# Changing a minibinder against a Ceratobasidium effector protein

The target is an effector protein from Ceratobasidium sp. AG-Ba.

Target sequence: MRVFNLITFIAPLCASAIAAKKVLPGYKHLYSWSLEISEITANTIQGPLGTRIGVAILGGNMTSPKGQLIAKAVPGLGGDTGIIDKDGTVLIDARVYYQFIDDKKYAYVVSGGVGSIGGAPIDSIRIETDSPSRSAWNSYFIVGNVSVGATGFLQGDAFTFSG

Starting binder sequence: LSEVVKKALEEAKKNIEKAIEQIMAVLEDPDMDEEERAARLKKARNKLNDAHLLVERAERQAEAEQ

The two are predicted to dock like this:
């Protein structure tokens, strides 16, 4: 009977799928964010690379992995000047300023990434901060996700790798 | 109050209700899988943060209308 051969064949595939789910060593949740954005279509350029967007950051916040409010977005600074090509590929090119609630110091956050309309984009994140308790963030390698939040908001989680 | 303010507050209320639903689902099922429990609590946290931000939008708009 071929049933036993099918089970034997499936078991190695399941092990591979389980291994593919493992998080890289040192993976940890650094923060989550939610940003109020301007209308994506309001300030577009139809150029040779596709549709260049000009999205303003109107507000938002950063929360700790435990969900505590730790920073507020600085409205009117930064923005997303990414690209949407004809095939629906999204190229993220964003900058956001935050002010930490506890020490009033700042973070400058630069995001780049790729995804698709209707997909779950993944971005790379670089942080520059003068917050003394967060000085390690300046040298972190950070990866994040992006999704739709409340009306007019985008949100995501940021994760770092530590050795 | 303007329609923008009223809509933001209404959406905030709905997000709070959705967060409560996720929390209650967790509390009512002691045998819930750990992955499902974590996902529901994260969703509840996100809905509460959404509500907070919607209240802040309503406050900014109300101040601008004065």
């Amino acid at each position: 009977m071929r049933v036993f051969n099918l089970i034997t064949f499936i078991a190695p595939l399941c092990a591979s799928a389980i291994a593919a789910k493992k998080v890289l060593p040192g993976y940890k949740h650094l923060y989550s964010w939610s940003l109020e954005i301007s209308e994506i279509t309001a300030n577009t350029i139809q150029g040779p690379l596709g549709t260049r967007i000009g999205v303003a950051i109107l507000g938002g916040n950063m929360t700790s992995p435990k969900g505590q409010l730790i920073a507020k977005a600085v409205p009117g600074l930064g923005g997303d000047t990414g690209i949407i090509d004809k095939d629906g590929t999204v190229l993220i090119d964003a900058r956001v300023y935050y002010q930490f609630i506890d020490d009033k110091k700042y973070a400058y956050v630069v995001s780049g990434g790729v995804g698709s309309i209707g997909g779950a984009p993944i971005d790379s994140i670089r942080i520059e901060t003068d917050s003394p308790s967060r000085s390690a963030w300046n040298s972190y390698f950070i990866v994040g996700n992006v999704s739709v939040g409340a009306t007019g908001f985008l949100q995501g989680d940021a994760f770092t790798f530590s050795g | 109050l303007s329609e923008v303010v009223k809509k933001a507050l209404e959406e905030a209320k709905k997000n709070i209700e959705k967060a409560i639903e996720q929390i209650m689902a967790v509390l009512e099922d002691p045998d819930m899988d750990e992955e499902e429990r974590a996902a529901r609590l994260k969703k509840a946290r996100n809905k509460l943060n959404d509500a907070h931000l919607l209240v802040e939008r309503a406050e900014r708009q109300a101040e601008a209308e004065q």

Nothing here is measured in the laboratory: all structures and effects on binding are computed predictions.

## D50H

How does histidine do in place of aspartate at position 50, in the binder's second helix?

Result: The variant ranks worse than the starting design, which is the current lead. D50 rests against target A150. With histidine, the binder cannot be placed reliably on the target, so no new contacts explain the drop.

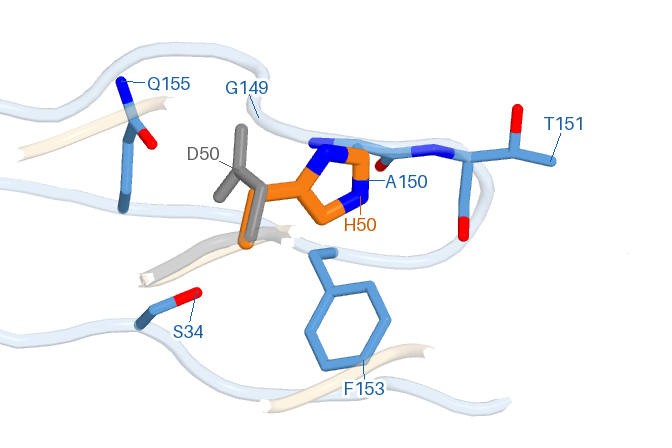
D50H overlaid on the earlier pose near target S34, A150 and Q155, with the old side chain gray, the new one orange and target residues blue. These views use one predicted model apiece and draw its polar contacts as dashes; the description keeps to bonds found in a majority of the models.

## R45Y

What happens when binder R45, also in helix 2, becomes tyrosine?

Result: The change is predicted to weaken binding. R45 forms a salt bridge with target D157, hydrogen bonds to S32 and the P65 backbone, and touches G67. The variant's placement is uncertain, but a rigid ring may fit poorly here.

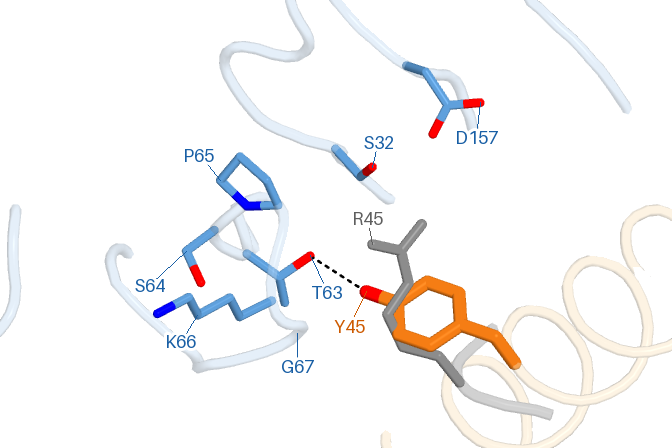
R45Y beside target S32, P65, G67 and D157.

## N46D

What does a negative charge do at binder position 46 in helix 2?

Result: N46D scores below the current lead. N46 only grazes target Q155, and the aspartate's contacts are unresolved. Repulsion from target D157 is one possible cause.

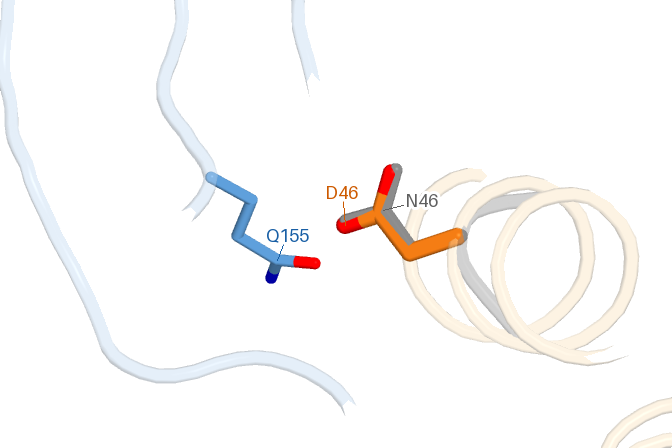
N46D overlaid on the earlier pose near target Q155.

## K42R and L54M

How do arginine at 42 and methionine at 54 fare together on binder helix 2?

Result: The pair is expected to reduce affinity. In the current lead, K42 forms a salt bridge with target D157, and L54 lies against target A150. The variant yields no dependable complex, and this comparison cannot separate the two changes.

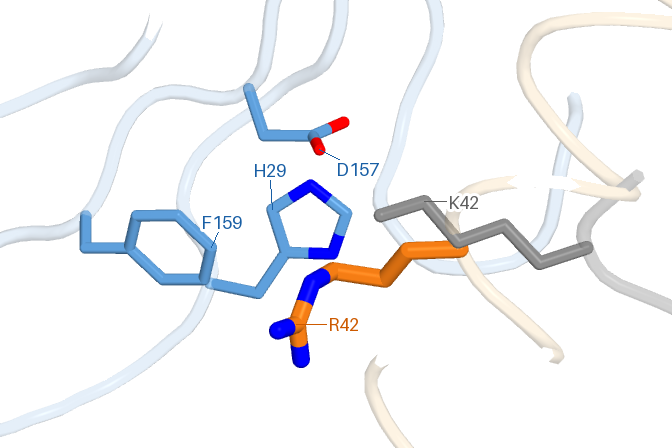
K42R beside target H29, D157 and F159.

## L53Y

What if binder L53, in helix 2, becomes tyrosine?

Result: This variant ranks worse. Leucine nestles against target G60, N61 and F153, all on strands. Tyrosine's position is unclear, though its larger, hydroxyl-bearing ring may crowd this patch.

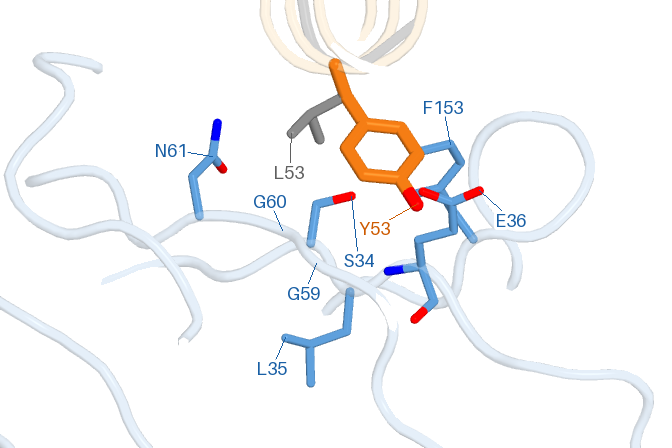
L53Y overlaid on the earlier pose near target G60, N61 and F153.

## L53I

How does isoleucine compare at the same binder position?

Result: L53I is predicted to weaken binding. No trustworthy structure shows whether leucine's contacts with target G60, N61 and F153 survive. Isoleucine is the same size but branches nearer the backbone, suggesting that shape matters here.

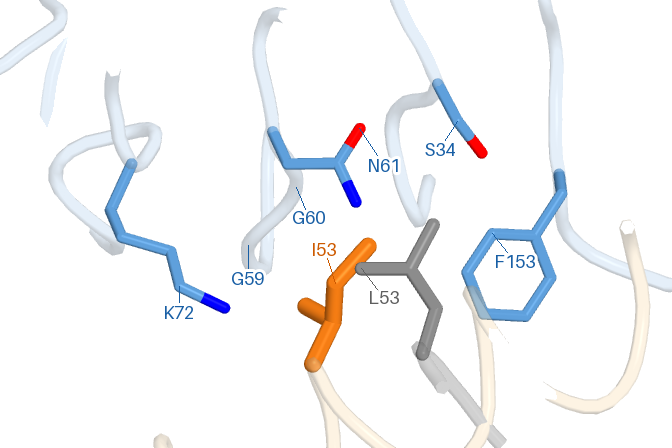
L53I beside target G60, N61 and F153.

## D50A

What follows from trimming binder D50 to alanine?

Result: The variant scores below the current lead, still the starting design. Alanine might seem a natural partner for target A150, which D50 touches, yet the binder has no clear placement. A methyl group may be too short or too nonpolar for this site.

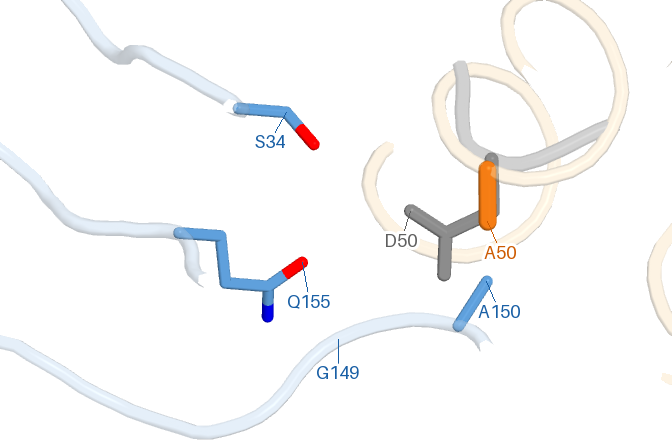
D50A overlaid on the earlier pose near target S34, A150 and Q155.

## K42R

What does the binder change K42R do alone?

Result: It ranks better and becomes the current lead. Lysine's salt bridge with target D157 gives way to arginine lying against target H29 and F159, whose rings plausibly suit its flat guanidinium group. Binder E11 gains contact with target A150, and binder R45 adds hydrogen bonds to target T63 and the S64 backbone. This points to L54M as the liability in the earlier pair.

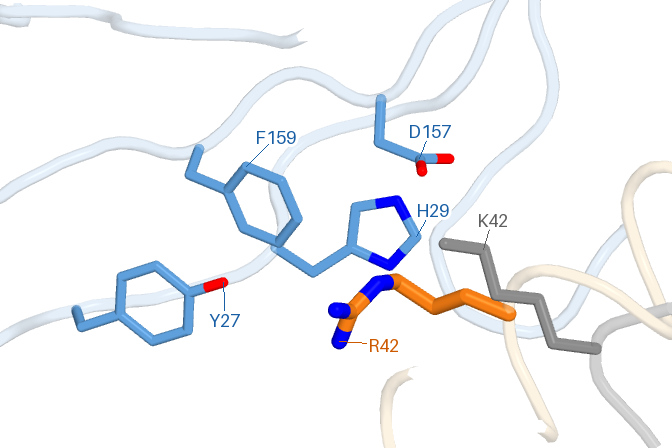
K42R beside target Y27, H29, D157 and F159.

## N49L

How does leucine fare in place of N49 in binder helix 2?

Result: N49L is expected to reduce affinity sharply. Asparagine hydrogen bonds to target N61, which leucine's side chain cannot do. That loss is a likely cause, although the new arrangement is uncertain.

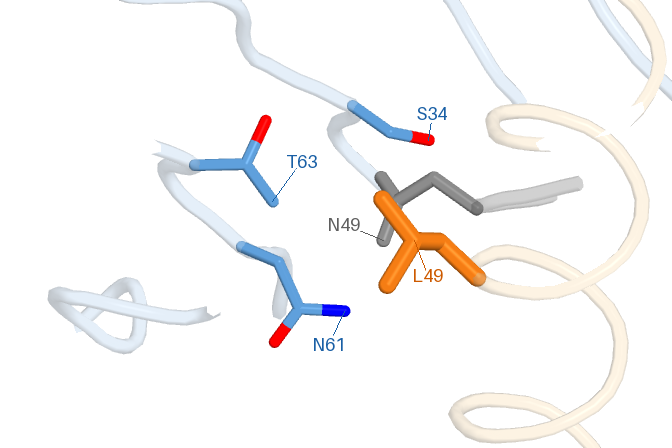
N49L beside target S34, N61 and T63.

## R57Q

What happens when R57, late in binder helix 2, becomes glutamine?

Result: The variant scores far below the current lead. R57 forms a salt bridge with target E36, hydrogen bonds to the T151 backbone and leans on F153. Glutamine cannot be positioned with confidence; being shorter and neutral, it probably cannot fill all these roles.

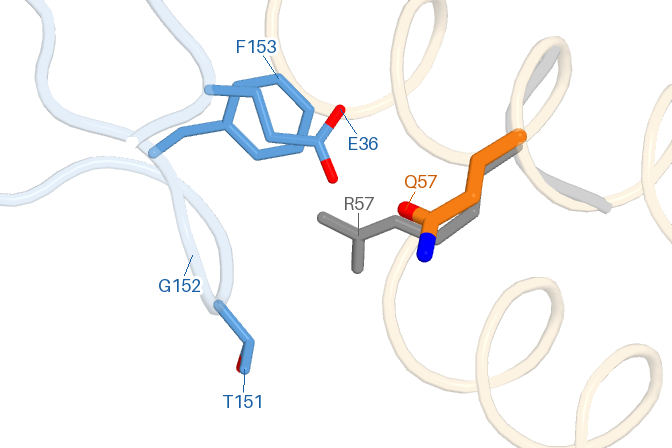
R57Q overlaid on the earlier pose near target E36, T151 and F153.

## E11F and R45L

What do hydrophobic residues do at binder positions 11, in helix 1, and 45?

Result: Together they are predicted to weaken binding greatly. E11 hydrogen bonds to the side chain and backbone of target T151, and R45 to target S32, T63 and the S64 and P65 backbones. Neither new side chain can make such bonds, but the complex is unresolved and neither change can be singled out.

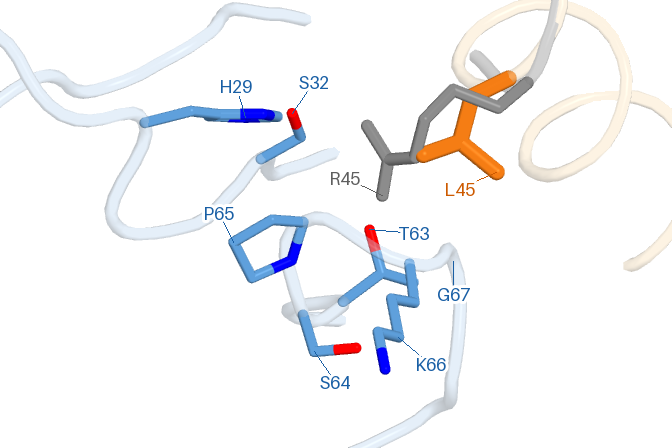
R45L overlaid on the earlier pose near target S32, T63, S64 and P65.

## A8D and D50H

How does the binder respond to A8D in helix 1 combined with D50H?

Result: The pair scores above the current lead and is carried forward with K42R. Position 8 makes no lasting target contact before or after. D50 had hydrogen bonds to target S34 and the A150 backbone. H50 keeps the S34 bond and spreads its ring across target S34, G149, A150, F153 and Q155. Meanwhile, binder R42 leaves target H29 and F159, and binder R45 loses its bond to target T63.

The broader packing may help, but D50H alone ranked worse in the starting design. Its effect may depend on A8D, K42R or both.

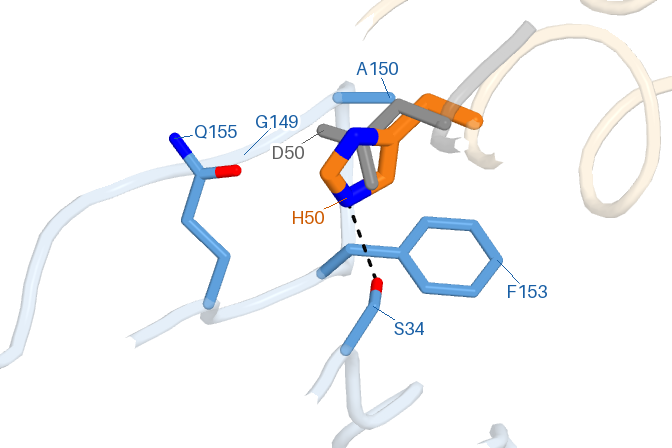
D50H beside target S34, G149, A150, F153 and Q155.

## R60Y

What if tyrosine replaces R60 near the end of binder helix 2?

Result: R60Y ranks far worse. Arginine forms a salt bridge with target E36, which neutral tyrosine cannot. With no reliable structure for the variant, the lost charge pairing is the simplest inference.

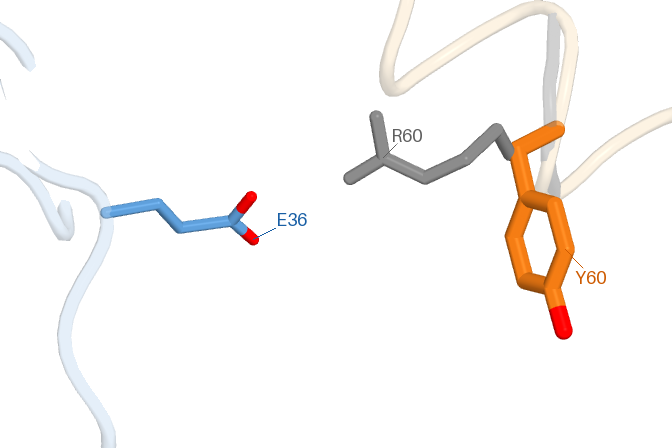
R60Y overlaid on the earlier pose near target E36.

## N49F

How does phenylalanine do at binder position 49?

Result: The change is expected to reduce affinity substantially. It removes the amide that bonds to target N61 and leaves the binder's placement in doubt. Together with N49L, this suggests that the site needs a polar partner.

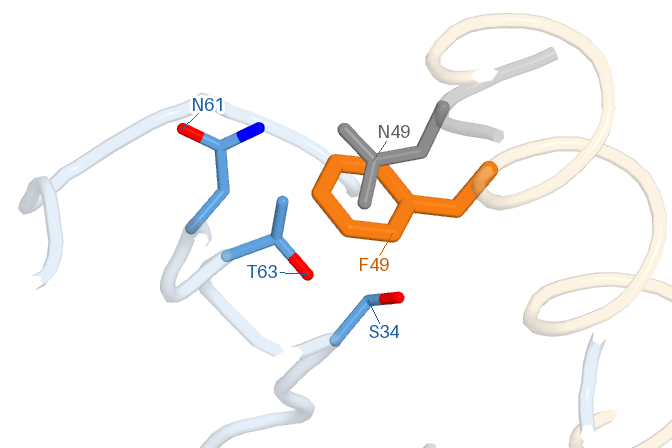
N49F beside target S34, N61 and T63.

## H50W

What comes of enlarging binder H50 to tryptophan?

Result: H50W scores far below the current lead. Histidine fits among target S34, G149, A150, F153 and Q155. The double ring may be too large for that space, though its contacts cannot be established.

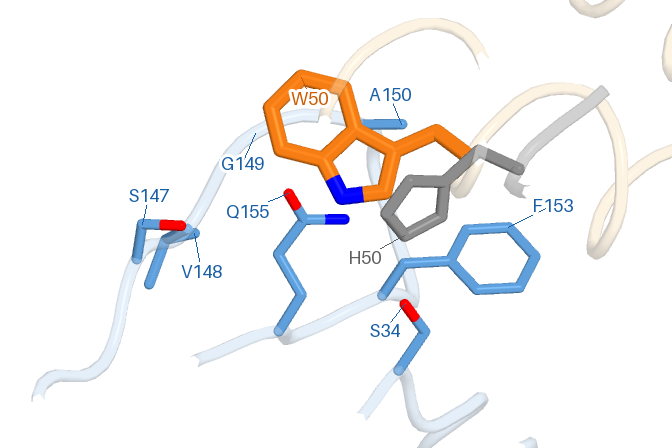
H50W beside target S34, G149, A150, F153 and Q155.

## H50S

And what about shrinking binder H50 to serine?

Result: This variant ranks worse. Serine hydrogen bonds to target Q155 but gives up histidine's packing and its bond to target S34. Binder R42 regains target H29 and F159, and binder R45 regains target T63, apparently without making up the loss.

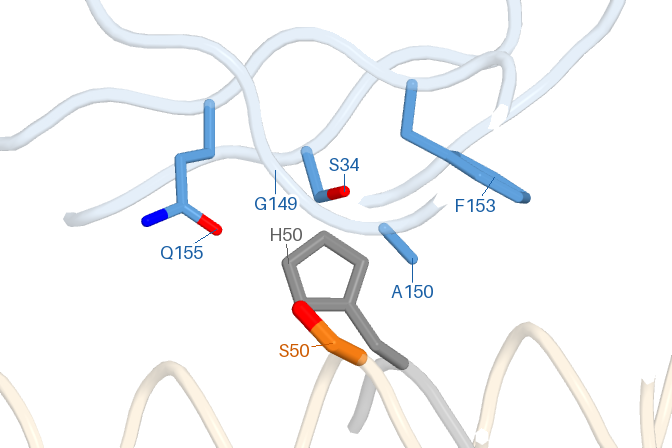
H50S beside target S34, A150, F153 and Q155.

## L54F

What is the effect of phenylalanine at binder position 54?

Result: L54F is predicted to weaken binding markedly. Leucine sits against target A150, while the ring's position is undetermined. Since methionine also appears unfavorable, this small contact may prefer leucine's compact, branched shape.

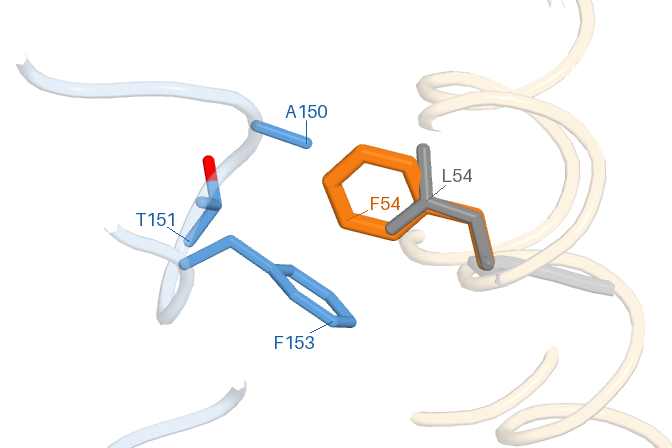
L54F overlaid on the earlier pose near target A150, T151 and F153.

## R45A

What happens when binder R45 is shortened to alanine?

Result: R45A is expected to enhance affinity greatly, and the variant becomes the current lead. Arginine's hydrogen bonds to target S32 and the S64 and P65 backbones disappear, and alanine only brushes target G67. Binder R42, however, now settles against target H29, D157 and F159.

Removing a bulky, like-charged neighbor one helical turn away may free R42 to fit. A preference for a small residue would also agree with the R45Y outcome.

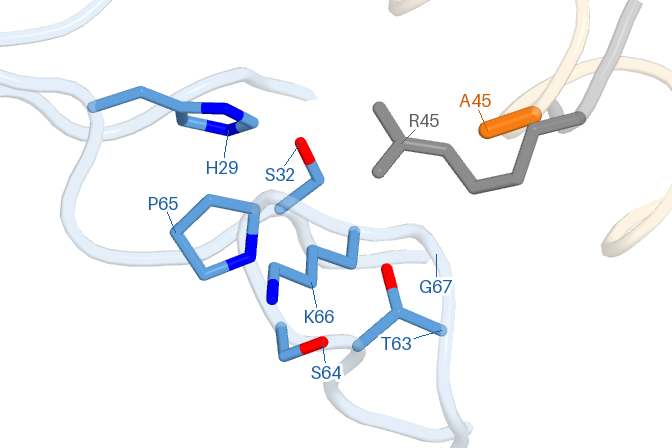
R45A beside target H29, S32, S64, P65 and G67.

## L53F

How does phenylalanine compare with leucine at binder position 53?

Result: The variant ranks far worse than the current lead. L53 contacts target N61 and F153, and no credible arrangement emerges for its replacement. As with tyrosine and isoleucine, a shape mismatch is plausible.

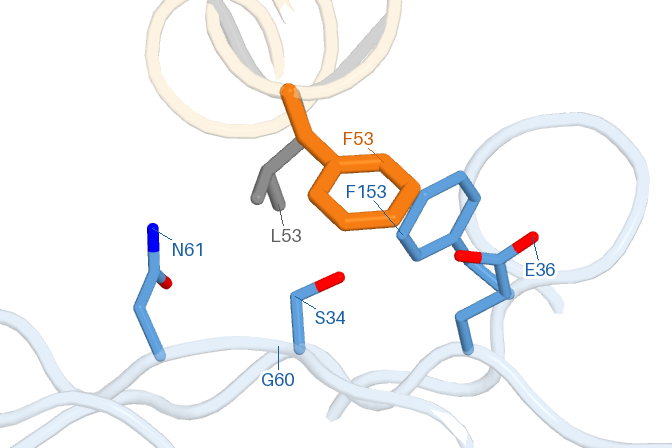
L53F overlaid on the earlier pose near target G60, N61 and F153.

## The final design: A8D, K42R, R45A and D50H

The best design carries these four changes, ranks far better than the start and has a confidently predicted interface.

Final binder sequence: LSEVVKKDLEEAKKNIEKAIEQIMAVLEDPDMDEEERAARLRKAANKLNHAHLLVERAERQAEAEQ

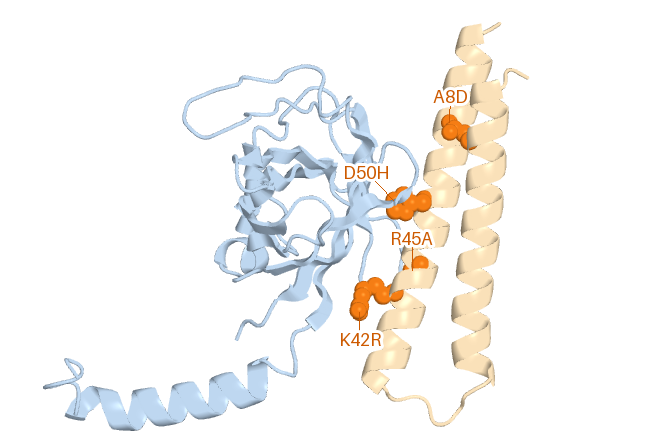
The whole final complex, with the target pale blue, the binder pale orange and side chains that differ from the start as orange spheres.

## What this target wants from a binder

The predictions favor an interface carried mainly by binder helix 2. At one end, arginine at 42 lies against target H29 and F159 and forms a salt bridge with D157, preferably with a small alanine nearby at binder position 45. At the other, binder R57 and R60 supply positive charge to target E36.

Between them, the favored residues are polar N49, bonded to target N61, and H50, a medium-sized ring that packs broadly and bonds to target S34 and Q155. Histidine's advantage over aspartate is seen only alongside A8D and K42R. Leucine is preferred at binder position 53, against target N61 and F153, and at 54, against target A150. Binder N46 hydrogen bonds to target D157, and E11 reaches from helix 1 to target T151, although E11 was never changed alone.

The predictions argue against aromatic residues at binder positions 45, 49, 53, 54 and 60, aspartate at 46, a nonpolar residue at 49, very small or very large residues at 50, and loss of charge at 57 or 60. Even conservative replacements of the two leucines are disfavored.